The binder covers a surface of hydrophobic patches, acidic side chains and exposed loop backbone on a chemotaxis phosphatase CheX-like domain-containing protein from Micrococcales.

Target sequence, possibly one domain of the protein: MIDTRDTLARSVLPIAQDLFAAMVDGEPGLLEPVDALGAPIPDPVHAWVDIVGPTSWRTLVVTARPTADRIARALLQLDDDETVGLDDVRDALGEVANVVGGNLKGMLDGGSSLTLPVVDTTGPAVARAADHAQALLWRGEPLVISLWTSKDGEQL

Starting binder, a 68-residue minibinder: SAKEAAKEAYREALREQLETSYGLQEPVVNGIEGSPEFEREARRLADELRDSRTEFVRRMKEIIARLP

Predicted starting complex, target first:
């Protein structure tokens, strides 16, 4: 019997791979899972959305600022000679979080809504470790997508 | 150029569509001089897609790639 939480957690990887193939890379195979990262992500940028409903969820994307710049360049089609600004990073990583969260929301019953994405260098306030974390390499660069779900009667 | 104008319109559409409701689309088409194909397809996708932001991005990029 597959638990809803387990089903959503297992869906993060294929959702992310499809998203990157379609919106970032233009081809599959450039976002690959790894069991664990060998080191913490340096100079991290955080992008997250919440699903608010009968059960609440948080989807968080974390990667290093230089990696975020490259994602933004690809997703927004910035030319090689264009400088990647902070607003570009917010737009691109926010869209990544938005698409992952939106796909997960689509797997839930009705009655939930997705918050606007937030992107910053601090990340959301979280009281505990993520319920699920998918470590990834995008073109060899580390990226993590993490998922929290509220337990019965618990906020966040 | 038409390509550069289409890229700018695409980026602006992404910014304006910050709604978190997956599948909601706003009209994103600006008249881009010299690219009636981009305008027509962008209107069609904006009107049609409540369920595929990924497809919107993919198709706009394909059209942009073909512009001079």
């Amino acid at each position: 019997m597959i638990d809803t939480r387990d089903t959503l957690a297992r869906s993060v990887l294929p959702i992310a791979q499809d998203l990157f193939a379609a919106m970032v890379d233009g081809e599959p195979g450039l976002l690959e899972p790894v069991d664990a990262l060998g080191a913490p992500i340096p100079d991290p940028v955080h992008a997250w959305v919440d699903i608010v409903g009968p059960t609440s969820w948080r989807t968080l994307v974390v990667t290093a600022r230089p990696t975020a710049d490259r994602i933004a360049r690809a997703l927004l089609q910035l030319d090689d000679d264009e400088t990647v600004g902070l607003d570009d990073v917010r737009d691109a990583l926010g869209e990544v979080a938005n698409v992952v969260g939106g796909n997960l929301k689509g797997m839930l019953d009705g009655g939930s809504s997705l918050t606007l994405p937030v992107v910053d260098t601090t990340g959301p306030a979280v009281a505990r470790a993520a319920d699920h974390a998918q470590a990834l390499l995008w073109r060899g660069e580390p990226l993590v997508i993490s998922l929290w779900t509220s337990k019965d009667g618990e906020q966040l | 150029s038409a390509k550069e104008a289409a890229k700018e319109a695409y980026r602006e559409a992404l910014r304006e569509q910050l709604e978190t409701s997956y599948g909601l689309q706003e009209p994103v088409v600006n008249g881009i001089e010299g690219s009636p194909e981009f305008e027509r397809e962008a209107r069609r996708l904006a009107d049609e897609l409540r369920d595929s932001r990924t497809e919107f991005v993919r198709r706009m990029k394909e059209i942009i790639a073909r512009l001079p």

All structures and binding effects described here come from computation, and none is an experimental measurement.

On the binder's first helix, Lys7, Arg11 and Arg15 form salt bridges with target Asp79, Glu82 and Asp91, respectively. On its second, Arg53 pairs with target Glu95, while Thr54 and Val57 rest against target Met23. Each candidate is made from, and compared with, the best design so far, called the parent sequence. Replacements are always in the binder, and target residues are marked as such.

## Candidate 1

What do Tyr22→Ile and Thr54→Asp do together?

Prediction: Predicted affinity is lower. In the parent sequence, Tyr22 on the first helix lies against target Val99 and Gly102 and hydrogen-bonds to target Asn103, while Thr54 meets target Ala22 and Met23. The candidate cannot be placed reliably. Losing the tyrosine or putting a charge beside nonpolar groups could each be costly.

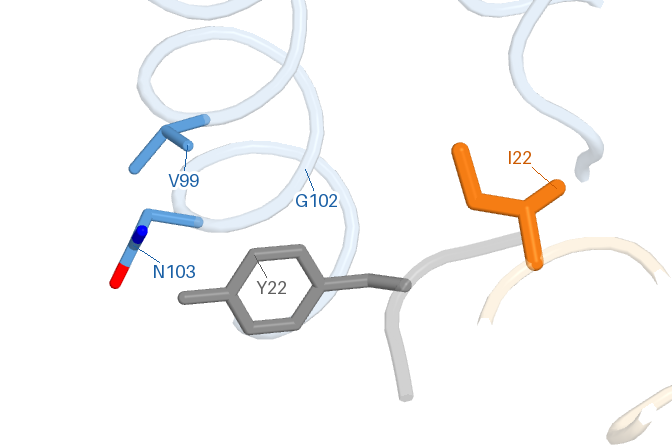
Tyr22→Ile is overlaid on the parent pose near target Val99, Gly102 and Asn103, with the old side chain gray, the new one orange and target residues blue. Here and below, any dashes link polar atoms that lie close in one sampled model; some don't hold up in repeat predictions, and the text doesn't count them.

## Candidate 2

How does the binder fare with Arg11→Ala and Arg58→Tyr?

Prediction: It is expected to be a much weaker binder. Besides its salt bridge, Arg11 donates hydrogen bonds to the backbone of target Leu76 and Gln77, and alanine can do neither job. Arg58, on the second helix, only grazes target Ala22. That makes position 11 the likelier cause, although the replacements come together and yield no dependable structure.

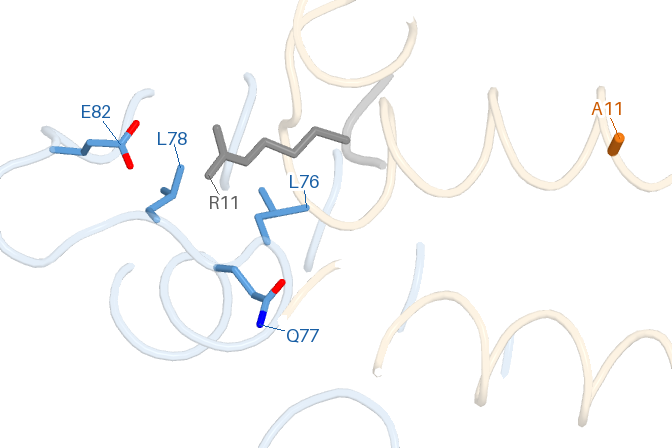
Arg11→Ala is overlaid on the parent pose beside target Leu76, Gln77, Leu78 and Glu82.

## Candidate 3

What follows from Leu14→Phe on the first helix?

Prediction: This candidate is far less likely to bind, by the model. Leu14 has only slight contact with target Leu75, Leu76 and Glu95. The larger ring may not be accommodated in this sequence, but with its placement uncertain, the contacts do not explain the loss.

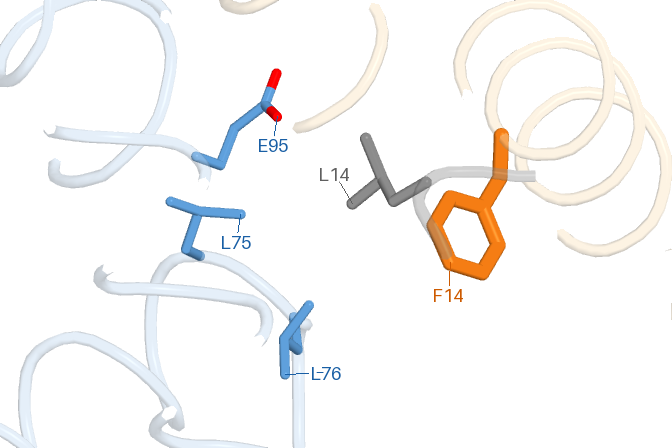
Leu14→Phe is superimposed on the parent pose near target Leu75, Leu76 and Glu95.

## Candidate 4

What is the effect of Arg53→Glu?

Prediction: Predicted binding is much weaker. Arg53 lies along target Glu95 and forms a salt bridge with it. No trustworthy complex emerges for the candidate, but reversing the charge plausibly turns attraction into repulsion.

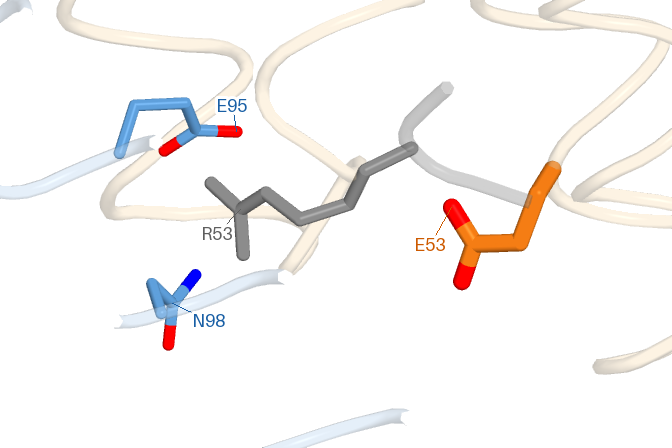
Arg53→Glu is overlaid on the parent pose beside target Glu95 and Asn98.

## Candidate 5

How do Thr54→Ala and Arg58→Met affect binding?

Prediction: The pair is predicted to diminish binding sharply. Alanine offers less surface than threonine to target Ala22 and Met23, and methionine removes a positive charge at the edge of that patch. Either could matter, and the bound arrangement is too uncertain to decide between them.

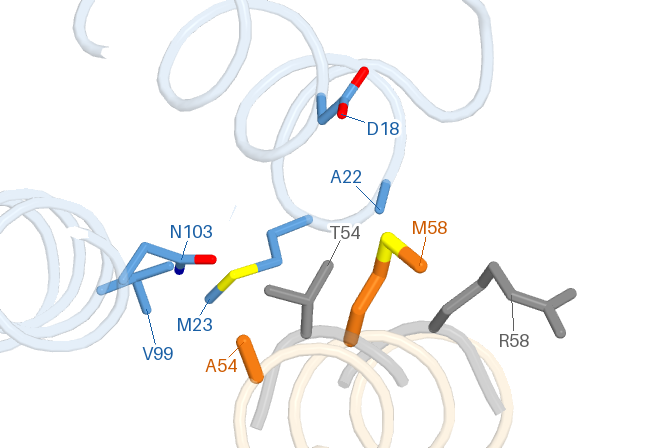
Thr54→Ala and Arg58→Met are laid onto the parent pose near target Asp18, Ala22, Met23 and Val99.

## Candidate 6

What happens with Arg11→Tyr and Lys61→Ile?

Prediction: The result is expected to be a weaker binder. Lys61, on the second helix, hydrogen-bonds to the backbone of target Met23, Ala74 and Leu75, which an isoleucine side chain cannot do. Tyrosine, in turn, cannot reproduce the salt bridge from Arg11 to target Glu82. Without a reliable pose, both remain possible causes.

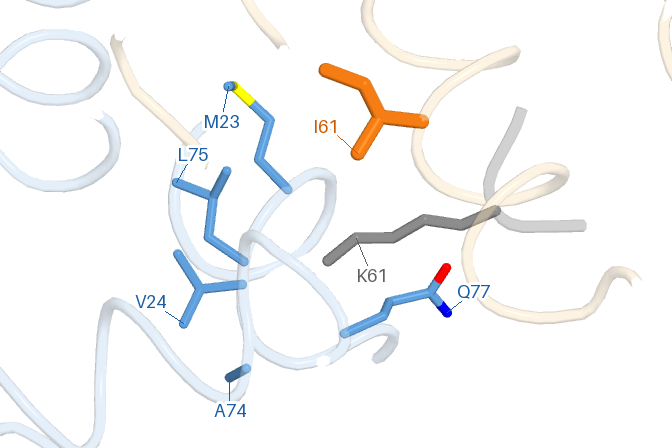
Lys61→Ile is overlaid on the parent pose among target Met23, Val24, Ala74, Leu75 and Gln77.

## Candidate 7

What do Thr20→Val and Val28→Ile do together?

Prediction: Predicted affinity is higher, and both replacements enter the parent sequence. On the first helix, Thr20 brushes target Asn98, whereas Val20 has no consistent target contact. In the binder's loop, Ile28 just reaches target Ser113, where Val28 had no lasting contact. Elsewhere, Leu18 gains contact with target Leu116 and Pro117, and Tyr22 with target Thr115. The benefit may therefore be indirect, through a change in how the binder sits.

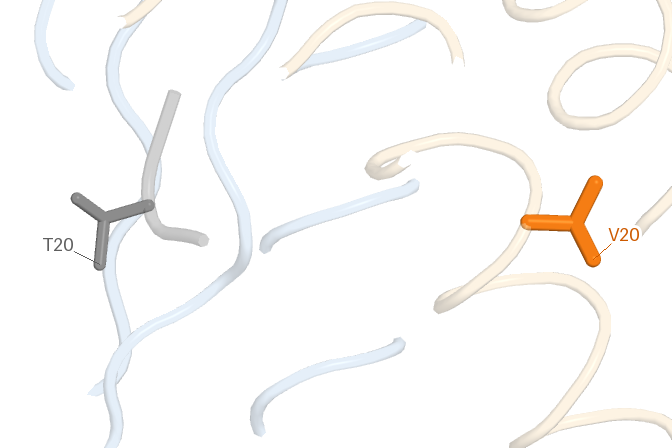
Thr20→Val is shown with the previous binder laid onto the new pose.

## Candidate 8

What follows from Leu14→Phe in this parent sequence?

Prediction: Predicted binding is much stronger, and Phe14 is carried forward. The ring settles against target Leu75, Leu76 and Glu95, which leucine only skimmed. Tyr10 gains contact with target Gln77, Arg11 reaches target Leu78, and Arg15 adds a salt bridge to target Asp88, although Leu18 leaves target Asn98, Leu116 and Pro117. The ring seems to fill this site better, but given candidate 3, its benefit depends on Val20, Ile28 or both.

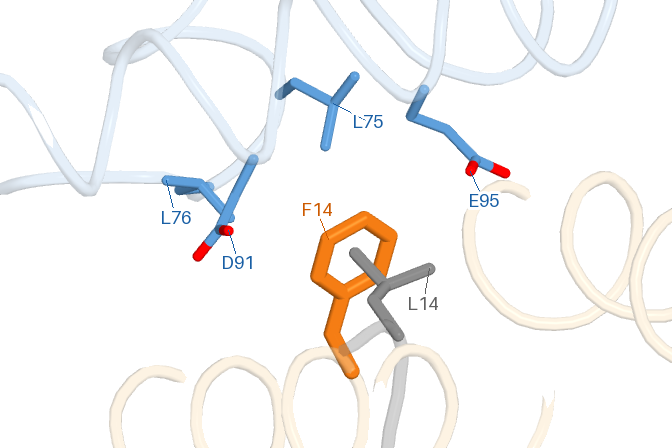
Leu14→Phe is shown with target Leu75, Leu76, Asp91 and Glu95.

## Candidate 9

How does Glu26→Arg in the binder's loop affect binding?

Prediction: Predicted affinity is about the same, and the parent sequence keeps Glu26. Both side chains lean on target Leu116, suggesting that this contact cares little about the sign of the charge.

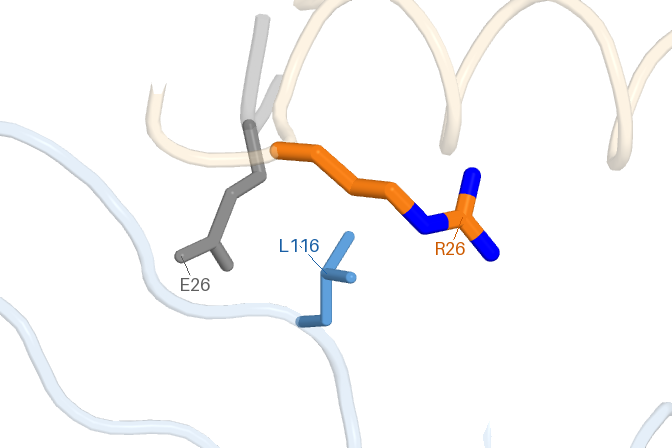
Glu26→Arg appears beside target Leu116.

## Candidate 10

What comes of combining Leu18→Ile with Arg53→Leu?

Prediction: By the model, this candidate is less likely to bind. Ile18 preserves the first helix's contact with target Asp91. Leu53 still touches target Glu95 but loses the salt bridge, and Gln25 loses a hydrogen bond to the backbone of target Leu114. Alongside candidate 4, this suggests a preference for positive charge at position 53, though Ile18 may contribute.

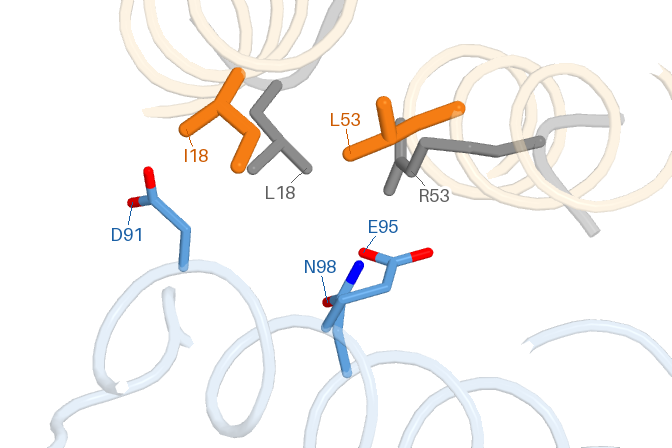
Arg53→Leu and Leu18→Ile are shown with target Asp91, Glu95 and Asn98.

## Candidate 11

How does the binder fare with Ala13→Ser and Glu62→Arg?

Prediction: Its predicted affinity is far lower. Neither Ala13 on the first helix nor Glu62 on the second consistently touches the target, and the candidate has no well-defined placement, so contacts offer no explanation. An effect on the binder's own fold is possible, since serine favors helices less than alanine does.

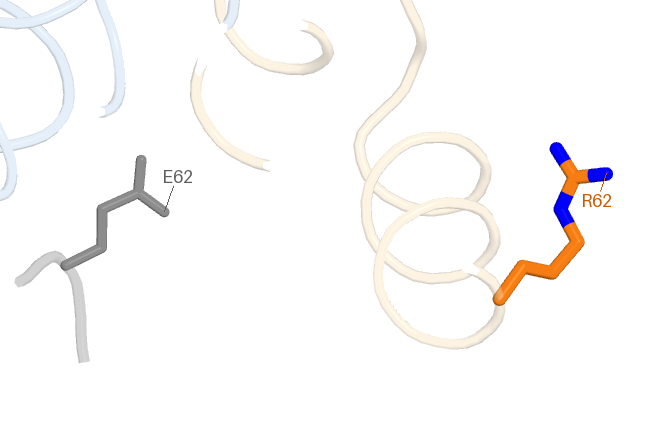
Glu62→Arg is superimposed on the parent pose.

## Candidate 12

What happens with Arg11→Leu and Glu26→Leu?

Prediction: Together they are predicted to diminish binding greatly. The new contacts are uncertain, but Leu11 cannot supply arginine's hydrogen bonds to the target backbone or its salt bridge to target Glu82. Position 26, beside target Leu116, tolerates arginine, though leucine may behave differently. Suspicion again falls on the loss of Arg11, without isolating it.

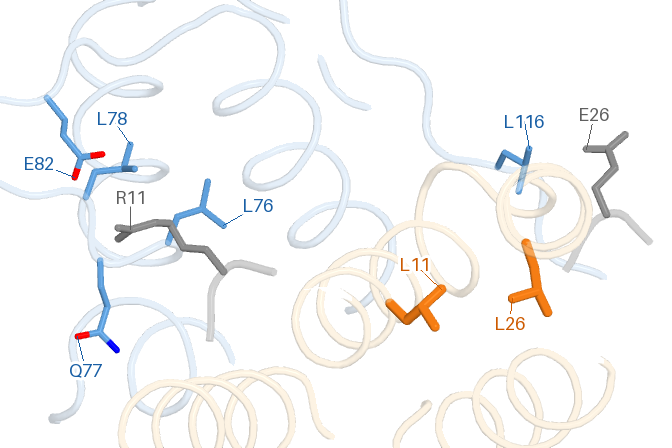
Arg11→Leu and Glu26→Leu are laid onto the parent pose near target Leu76, Gln77, Glu82 and Leu116.

## Candidate 13

What is the effect of Arg50→Glu on the second helix?

Prediction: A much weaker binder is expected. Arg50 stretches across target Asn98, Val99 and Gly102. Glu50 hydrogen-bonds to target Asn98 but brings negative charge close to target Glu95, and Gln25 loses its bond to the backbone of target Leu114. Lost packing and repulsion probably outweigh the new hydrogen bond.

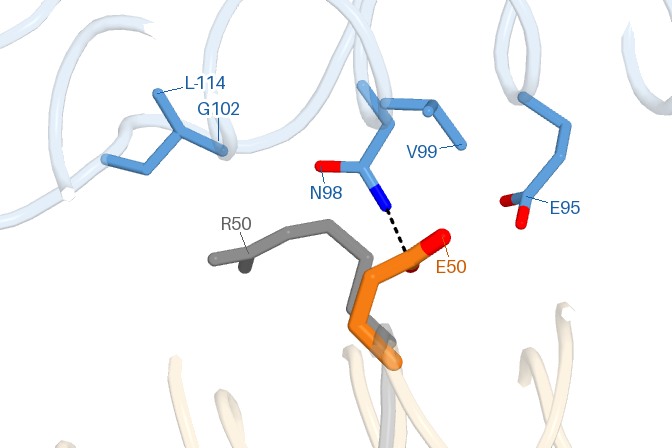
Arg50→Glu is shown among target Glu95, Asn98, Val99, Gly102 and Leu114.

## Candidate 14

What does Ile64→Ser do near the end of the second helix?

Prediction: Predicted binding is far weaker. Ile64 rests against target Gln77, and with serine the model cannot position the binder reliably. A small polar side chain may give up that contact, loosen the binder's own packing, or both.

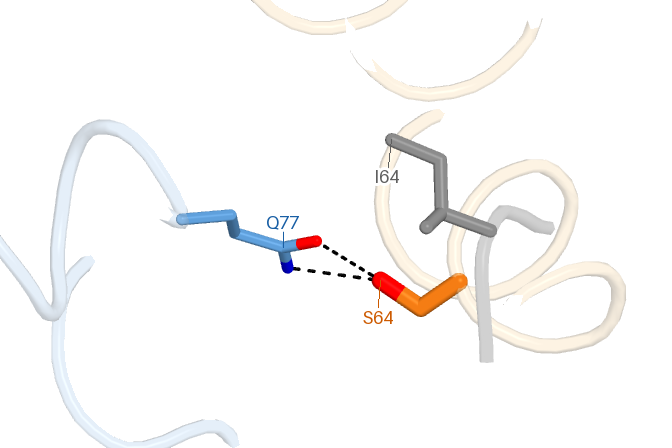
Ile64→Ser appears beside target Gln77.

## Candidate 15

How does Arg50→Phe affect binding?

Prediction: The candidate is much less likely to bind, by the model. Its pose is unresolved, leaving no evidence that the ring can take over arginine's contacts with target Asn98, Val99 and Gly102. Since both an acid and an aromatic fare poorly, the site may need arginine's flexible reach, its positive charge, or both.

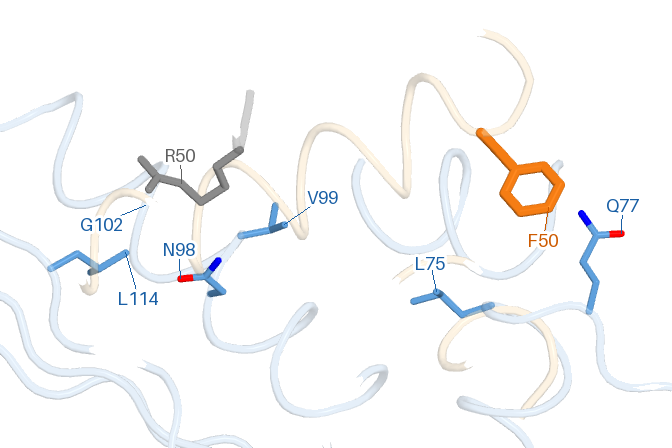
Arg50→Phe is overlaid on the parent pose, with target residues including Asn98, Val99 and Gly102.

## Candidate 16

What comes of combining Glu4→Lys with Thr54→Val?

Prediction: The combination is predicted to boost binding, and both replacements join the parent sequence. On the first helix, Glu4 sits near the like charge of target Asp79. Lys4 removes that mismatch while making only slight contact. Val54 exchanges threonine's hydroxyl for a methyl group, keeping contact with target Met23 and adding target Val99. Gln25 also gains a hydrogen bond to target Asn98. Reduced repulsion and better nonpolar packing are both plausible, and their shares cannot be separated.

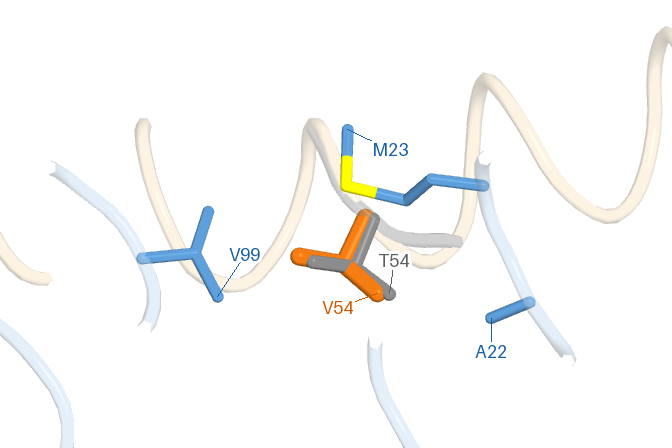
Thr54→Val is shown with target Ala22, Met23 and Val99.

## Candidate 17

What do Asn30→Met and Asp47→Tyr do together?

Prediction: Predicted affinity is much lower. Asp47, on the second helix, forms a salt bridge with target Lys105, whereas Tyr47 finds no steady partner. Gln25 also loses its interactions with target Asn98, Leu114 and Thr115. Loop position 30 has no consistent target contact before or after, so the missing salt bridge is the more direct explanation, though an unproven one.

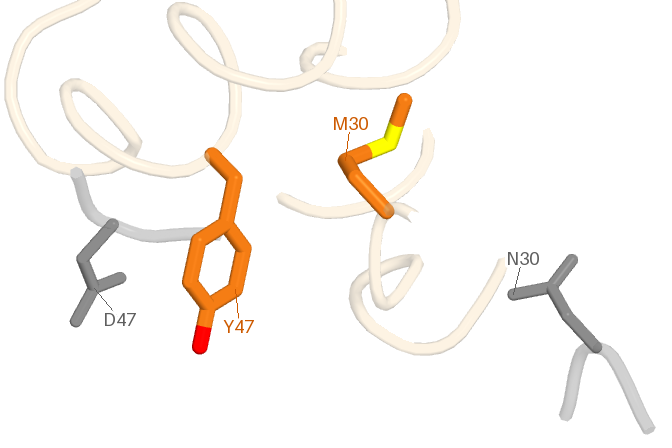
Asp47→Tyr and Asn30→Met are shown with the parent binder laid onto the candidate's pose.

## Candidate 18

How does the binder fare with Pro27→Ala and Lys61→Leu?

Prediction: Predicted binding is essentially unchanged, and neither replacement is kept. Loop position 27 has no lasting target contact in either form. Leu61 gives up lysine's hydrogen bonds to the backbone of target Val24 and Ala74 but lies against target Met23 and Gln77, while Ile64 loses contact with the latter. Val29 gains target Thr115, Arg43 shifts from target Ser113 to Gly111, and Arg50 approaches the like charge of target Lys105. Gains and losses may roughly cancel.

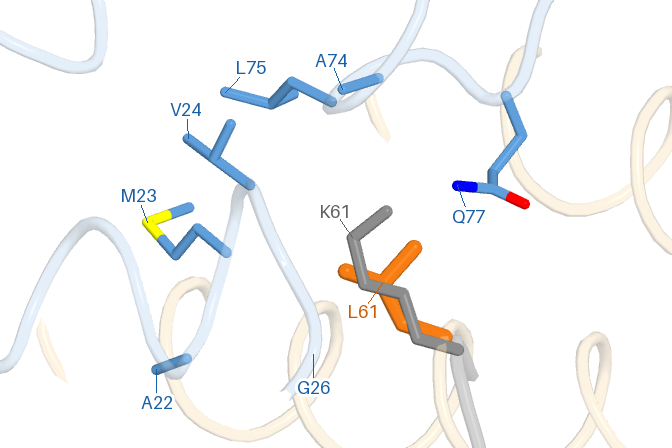
Lys61→Leu is shown among target Met23, Val24, Ala74, Leu75 and Gln77.

## What the predictions favor

The best design is candidate 16, which carries Glu4→Lys, Leu14→Phe, Thr20→Val, Val28→Ile and Thr54→Val. Its predicted binding is far stronger than that of the starting binder, and its interface is modelled with confidence.

Final sequence: SAKKAAKEAYREAFREQLEVSYGLQEPIVNGIEGSPEFEREARRLADELRDSRVEFVRRMKEIIARLP

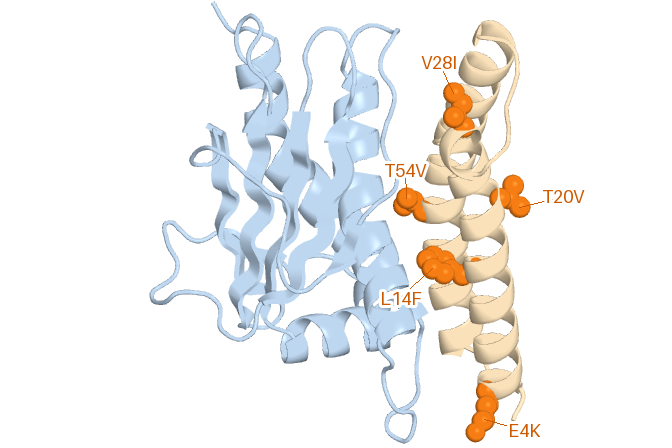
The final complex is shown with the target pale blue, the binder pale orange and the side chains that differ from the start as orange spheres.

The predictions favor positive side chains facing the target's acids: Lys7 at target Asp79, Arg11 at target Glu82, Arg15 at target Asp88 and Asp91, and Arg53 at target Glu95. The matching is local, since target Lys105 pairs with an acid, Asp47. Arginine is also preferred at position 50, across target Asn98, Val99 and Gly102, while Tyr10, Arg11, Gln25 and Glu26 hydrogen-bond to the target's backbone.

Nonpolar side chains suit the patches in between: Phe14 against target Leu75 and Leu76, and Val54 and Val57 against target Met23, with Ile64 resting on target Gln77. Phe14 is favored only after Val20 and Ile28 are in place, so a replacement rejected in one sequence can deserve another try in a later one. Positions 26 and 61 appear to allow some variation.

The predictions argue against glutamate at positions 50 and 53, phenylalanine at 50 and serine at 64. On the less direct evidence of paired replacements, they also discourage removing Arg11 or Asp47, making position 54 smaller or acidic, and assuming that residues outside the interface are free to change.